# Nanobody mutations against a Larsenimonas STAS domain-containing protein

Target, a STAS domain-containing protein from Larsenimonas: MAESLFSRDGIELTAGDGRLCIAGAPDFDHAADLRNEGVEYLKTLEQGSRLTLDAEGVTNASSATLSVLLEWLRTANAASLEVAGVMLSPTLRGLATVTALDEVFDSV

Starting nanobody, numbered sequentially rather than by an antibody scheme: QVQLVESGGGLVQAGGSLRLSCAASRSISGLVSMGWYRQAPGKQRELVADIILGDILDYADSVKGRFTIARDNAKNTAYLQMNSLKPEDTAVYYCNALILTKKLPELWGQGTQVTVSS

Co-folded model of the target and the binder:
Amino acid sequence: MAESLFSRDGIELTAGDGRLCIAGAPDFDHAADLRNEGVEYLKTLEQGSRLTLDAEGVTNASSATLSVLLEWLRTANAASLEVAGVMLSPTLRGLATVTALDEVFDSV
Amino acid sequence: QVQLVESGGGLVQAGGSLRLSCAASRSISGLVSMGWYRQAPGKQRELVADIILGDILDYADSVKGRFTIARDNAKNTAYLQMNSLKPEDTAVYYCNALILTKKLPELWGQGTQVTVSS
């Protein structure tokens, strides 16, 4: 069962069943809270747990979301989690491509 | 192998300023981000500021408006300008770089102590 970790300004962060899902239109006013809440969830997972980072619900070209995803990836790697994938909305994938972060997210 | 070397820490009065430097021993191929984390006694390490691929700047809420991160690519160096320092900023500050190779390895500096007295 997924739990809400953050729900503010139309932005939702939910976690459960090996998924950490973000939706809405985050900006940098939201980044620190999203980052910290996700990191705290990741720290509760046992070593070797599978993880999917799902940002398909993000509707804007959100640099804040890309930054948050990157921090979650480094946290997951440090905790020896098995990242199964990073899912981006079409708008986020466009931004990831022009900033060259697509290679980072696709390399997991 | 690339090494990160921090400098610029020290003791300063509240309201003062410090500038931290993090020099990479050589140009970093595949650099994804370069930034600063800090850890106060009894606390978890936290993000302070990050430059992601040169285009995206991210700051902790607690330092917005007071700290500025910048990078000099020619010198392979990141700088953290810390203004209006508060006792709550007291911590060991660590430079970090994230690199695009297999498994996204991180490089960490040794840390530099920043102490802000009231």

None of these binders was made or tested; all structures and binding effects are predictions.

## Round 1: I56L

Problem: Binder I56, in CDR2, rests against target S63. What consequence does I56L have for predicted binding?

Solution: Binding becomes much weaker in the model, and the starting design stays. No reliable bound arrangement emerges. Leucine matches isoleucine in size but branches farther from the backbone, so shape may matter here.

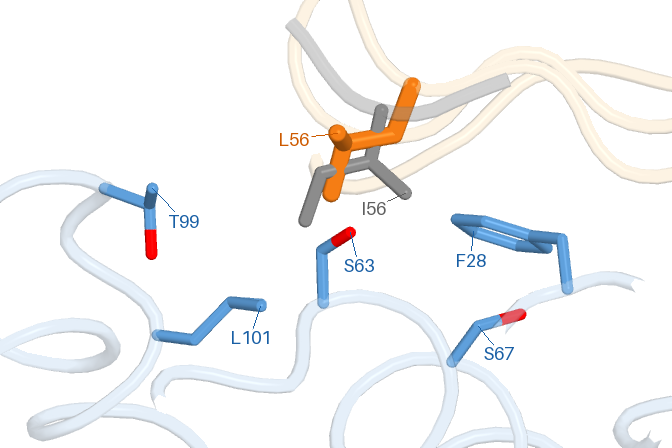
I56L near target F28, S63 and S67, with the old side chain gray, the new one orange and target residues blue. Here and below, any dashes link polar atoms that lie close in one sampled model; the discussion ignores those that don't recur across predictions.

## Round 2: I56V

Problem: Would I56V, shortening the binder side chain that meets target S63, be a step backward?

Solution: Yes, predicted binding worsens sharply, and the binder's placement is uncertain. Valine keeps isoleucine's branching but lacks a carbon, which suggests that reach matters too.

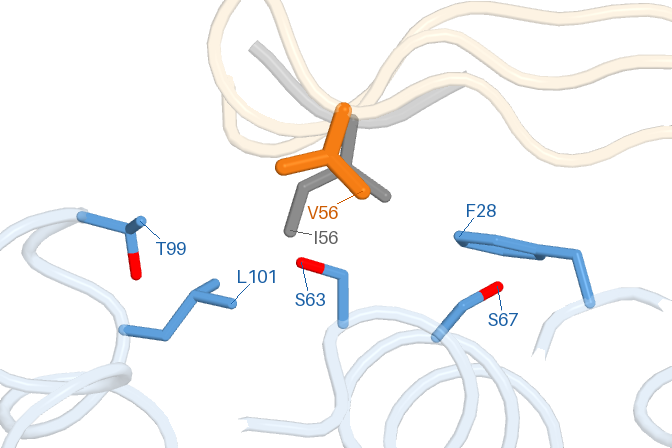
I56V near target F28, S63 and S67.

## Round 3: I56S

Problem: I56S puts a small polar residue at the same contact with target S63. Is it expected to increase affinity?

Solution: No; a large decrease is expected, again without a dependable docking position. Serine could in principle hydrogen-bond to S63, but that apparently cannot replace isoleucine's nonpolar bulk.

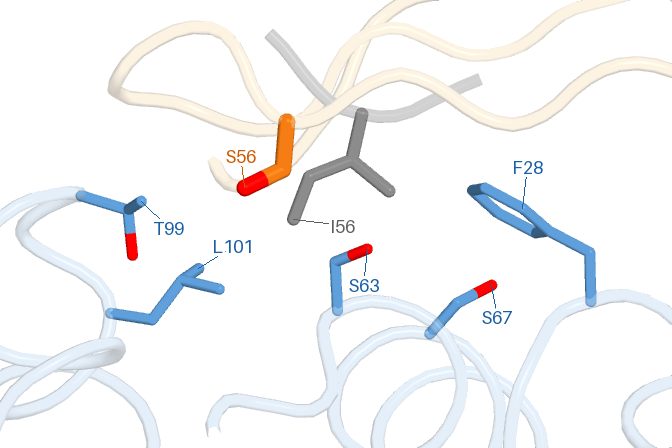
I56S near target F28, S63 and S67.

## Round 4: I52R

Problem: Binder I52, in CDR2, nestles against target S67, L70 and L101. Is the I52R variant a stronger binder?

Solution: No, it is predicted to be far weaker, and no trustworthy complex forms. A long, charged side chain probably cannot settle into this leucine-lined patch.

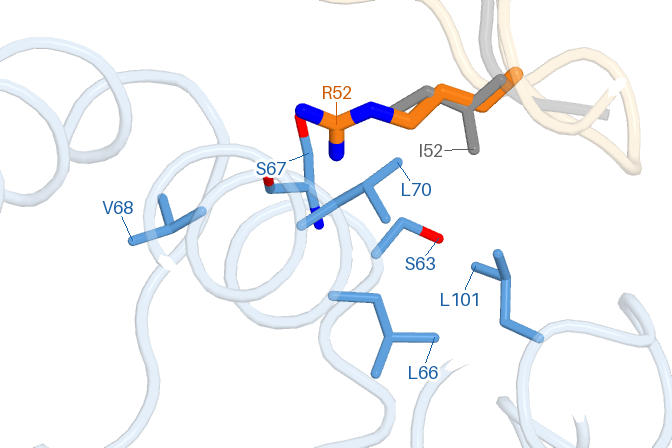
I52R, with the variant laid onto the earlier design's pose, near target S67, L70 and L101.

## Round 5: L104F

Problem: Binder L104, in CDR3, touches target V104. Does L104F strengthen or weaken the complex?

Solution: It does neither appreciably in the prediction, so leucine stays. The ring reaches target L73 and V108 as well as V104. This nonpolar patch seems to have spare room without rewarding the extra bulk.

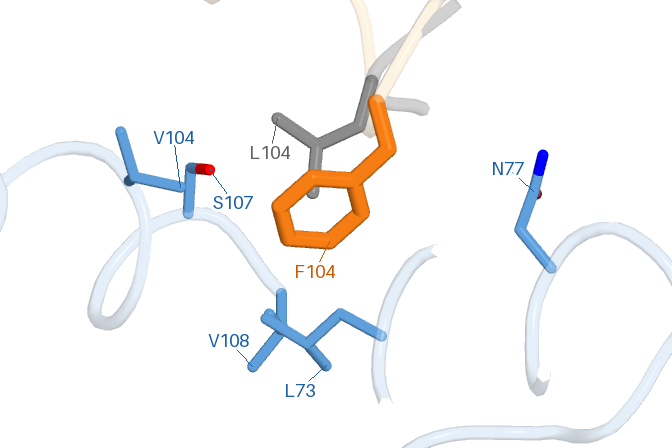
L104F near target L73, V104 and V108.

## Round 6: T101V

Problem: Binder T101, in CDR3, makes no lasting contact with the target. Is binding impaired by T101V?

Solution: Not at all; predicted binding is enhanced, and this becomes the best design so far. Valine also stays clear of the target, so contacts do not explain the gain. Swapping a hydroxyl for a methyl may influence the loop's shape.

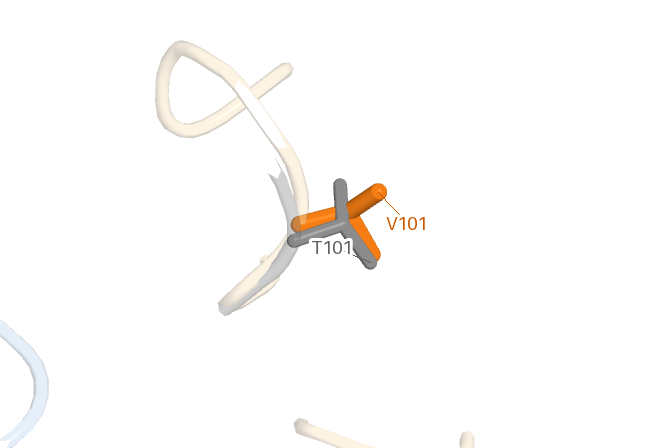
T101V, with no target residue close enough to draw.

## Round 7: I56T

Problem: In the design carrying T101V, binder I56 still meets target S63. What consequence does I56T have for binding?

Solution: Predicted binding becomes much weaker, with no convincing placement on the target. Threonine is branched like isoleucine but shorter and polar. Taken together, the substitutions here suggest a need for isoleucine's particular length and shape.

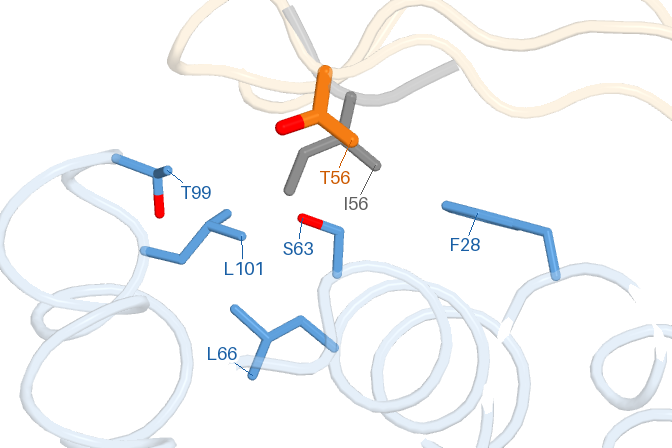
I56T near target F28, S63 and L101.

## Round 8: G54R

Problem: Binder G54, in CDR2, only grazes target T99. Would G54R be a step backward?

Solution: Yes, modelled binding worsens greatly. Arginine finds no consistent partner on the target. The loop may depend on glycine's small size or on backbone angles that other residues adopt poorly.

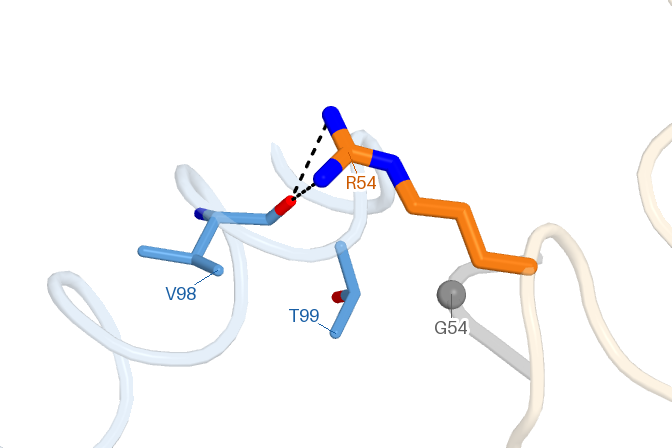
G54R near target V98 and T99.

## Round 9: D58E

Problem: Binder D58, in CDR2, lies against target F28 and S67, forms a salt bridge with R35 and hydrogen-bonds to S67. Is D58E expected to increase affinity?

Solution: No; a decrease is expected, and aspartate stays. Glutamate keeps the salt bridge, hydrogen bond and F28 contact, but leans against R35 instead of S67. With the charge unchanged, the extra length probably makes the fit less snug.

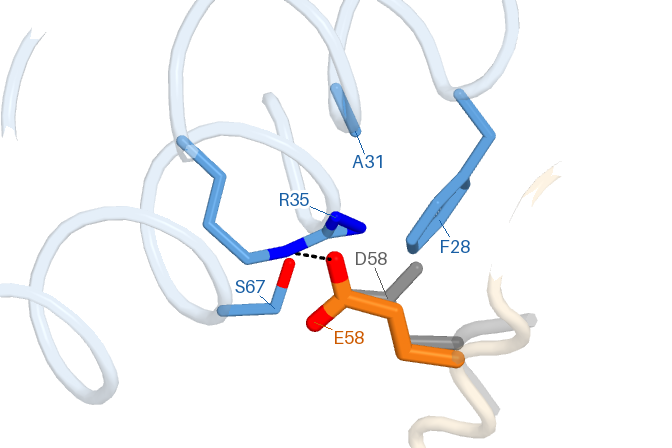
D58E near target F28, R35 and S67.

## Round 10: P105E

Problem: Binder P105, in CDR3, has no persistent target contact. Is the P105E variant a stronger binder?

Solution: Yes, it is predicted to be stronger, and P105E joins T101V in the best design so far. Glutamate gains no steady contact itself, but binder L100 now touches target S107, while the backbone of binder K103 loses a hydrogen bond to target N77. Removing proline's constraint may let the loop resettle.

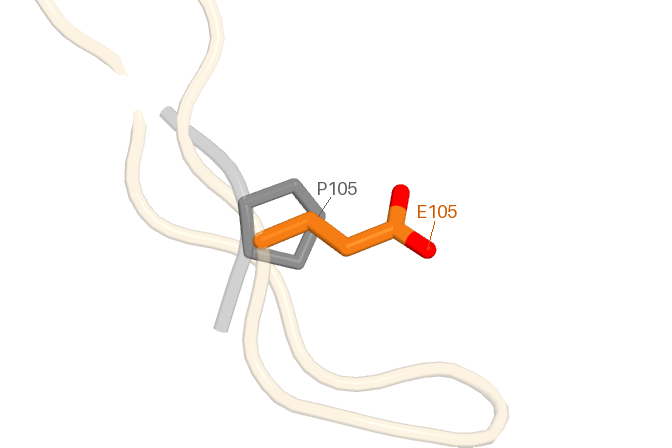
P105E, with no target residue near enough to show.

## Round 11: L53F

Problem: Binder L53, in CDR2, sits against target A100 and L101. Does L53F strengthen or weaken the complex?

Solution: It weakens the modelled complex greatly. Phenylalanine keeps A100 but loses L101, suggesting that a broad, flat ring cannot tuck in where leucine does.

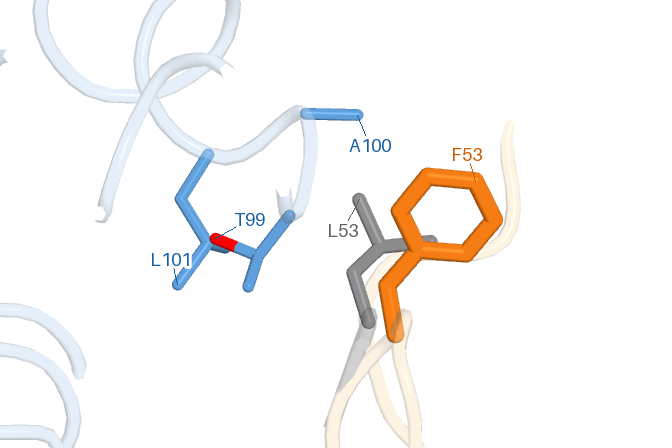
L53F near target T99, A100 and L101.

## Round 12: G54Q

Problem: Is binding impaired by G54Q, which puts an uncharged polar side chain where the binder's glycine brushes target T99?

Solution: Yes, severely, according to the prediction. Glutamine makes no stable contact, binder I56 loses target S63, and binder L104 loses target V104. Since arginine also fares badly, the likely cause is the loss of glycine rather than charge.

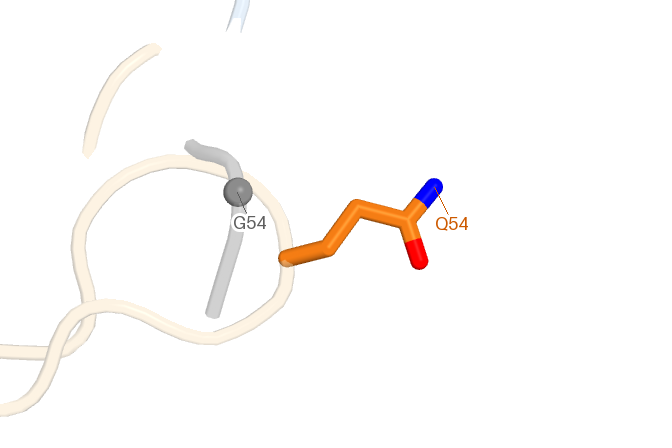
G54Q, with the old binder laid onto the new pose and no target residue close enough to draw.

## Round 13: K102G

Problem: Binder K102, in CDR3, does not steadily engage the target. What consequence does K102G have for binding?

Solution: Essentially none; predicted binding is unchanged, and lysine stays. Glycine makes no regular contact either, so this side chain appears to contribute little.

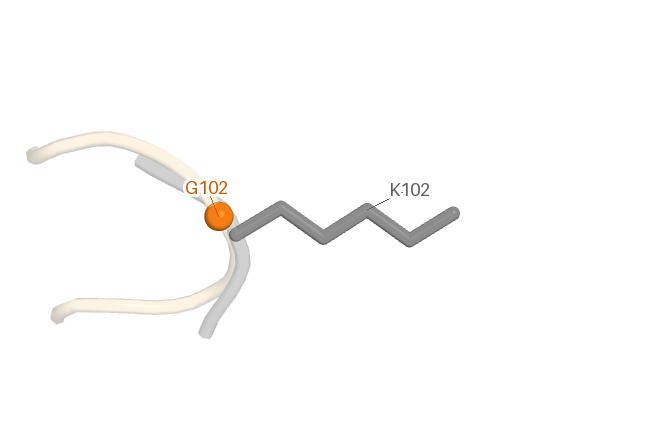
K102G, with no target residue within drawing range.

## Round 14: D50E

Problem: Binder D50, in CDR2, forms a salt bridge with target R74. Would D50E be a step backward?

Solution: No, the prediction is more like standing still, and aspartate is retained. Glutamate keeps the bridge but comes close to the negatively charged target E71. That repulsion may offset any benefit of longer reach.

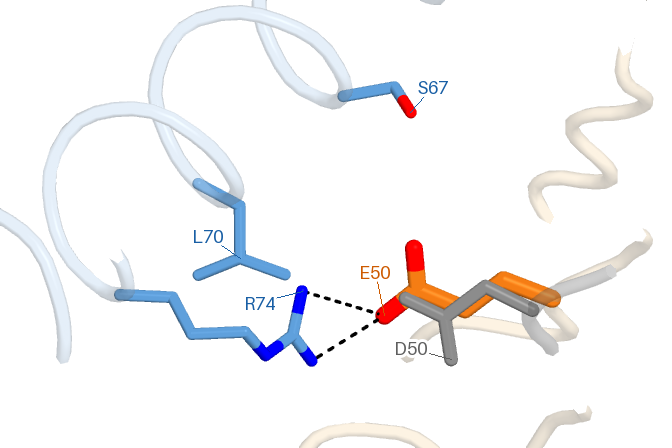
D50E near target S67, L70 and R74.

## Round 15: E106D

Problem: Binder E106, in CDR3, lies along target R74 and forms a salt bridge with it. Is E106D expected to increase affinity?

Solution: No; little change is expected, so glutamate stays. Aspartate preserves both interactions, perhaps because the flexible arginine can accommodate either length.

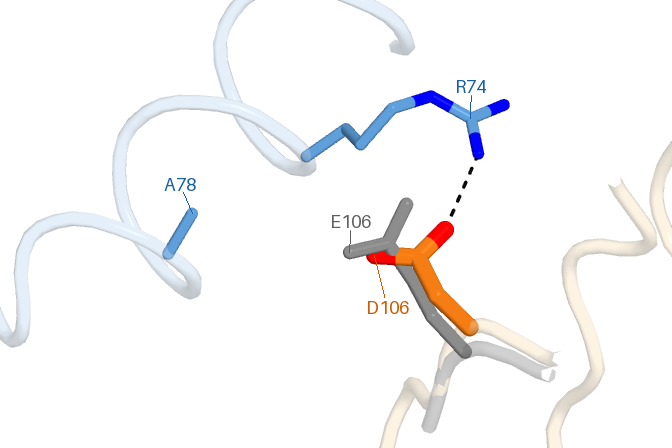
E106D near target R74 and A78.

## Round 16: L57M

Problem: Binder L57, in CDR2, has only a glancing contact with target F28. Is the L57M variant a stronger binder?

Solution: Yes, it is predicted to be stronger, and the mutation is kept. Methionine likewise only skims F28, but the backbone of binder Y59 gains a hydrogen bond to target R35. Meanwhile binder S33 loses its hydrogen bond to target R74, and binder D50 loses its salt bridge to R74 and approaches the like-charged target E71. These mixed changes suggest a shift in seating but do not clearly explain the gain.

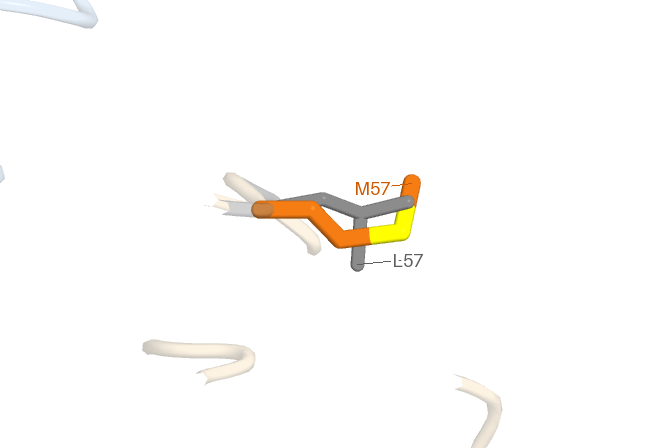
L57M, with no target residue close enough to draw.

## What this target wants from a binder

The best design overall carries L57M, T101V and P105E, and its predicted binding is far better than the starting nanobody's.

Final sequence: QVQLVESGGGLVQAGGSLRLSCAASRSISGLVSMGWYRQAPGKQRELVADIILGDIMDYADSVKGRFTIARDNAKNTAYLQMNSLKPEDTAVYYCNALILVKKLEELWGQGTQVTVSS

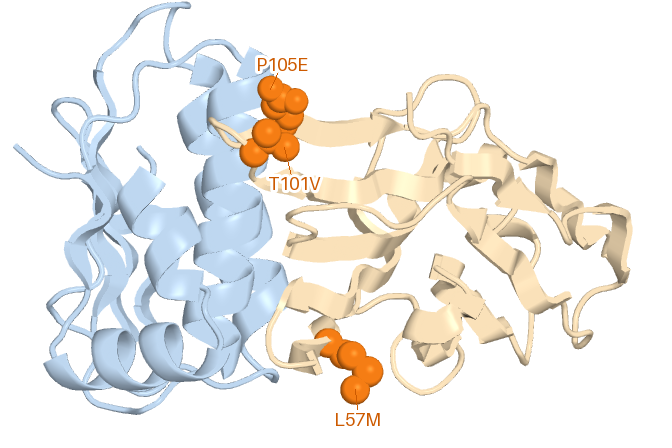
The final complex, with the target pale blue, the binder pale orange and side chains that differ from the start as orange spheres.

The predictions favor precisely fitting aliphatic side chains in CDR2: binder I52 against target S67, L70 and L101, binder L53 against target A100 and L101, and binder I56 against target F28 and S63. They also favor glycine at binder position 54, and the short acid D58 between target R35 and S67.

Binder V32, L98, L100 and L104 cover a largely nonpolar patch around target L70, L73 and V104, with position 104 accepting leucine or phenylalanine. Target R74 pairs with an acid of either length at binder position 106 and, like target E71, hydrogen-bonds to the framework residue Y37.

The predictions argue against arginine at binder position 52, an aromatic ring at 53, a long side chain at 54, replacing I56 even conservatively, or lengthening D58. All the predicted gains come from residues with little or no target contact, so they favor preserving the close-fitting core and varying the loop positions around it.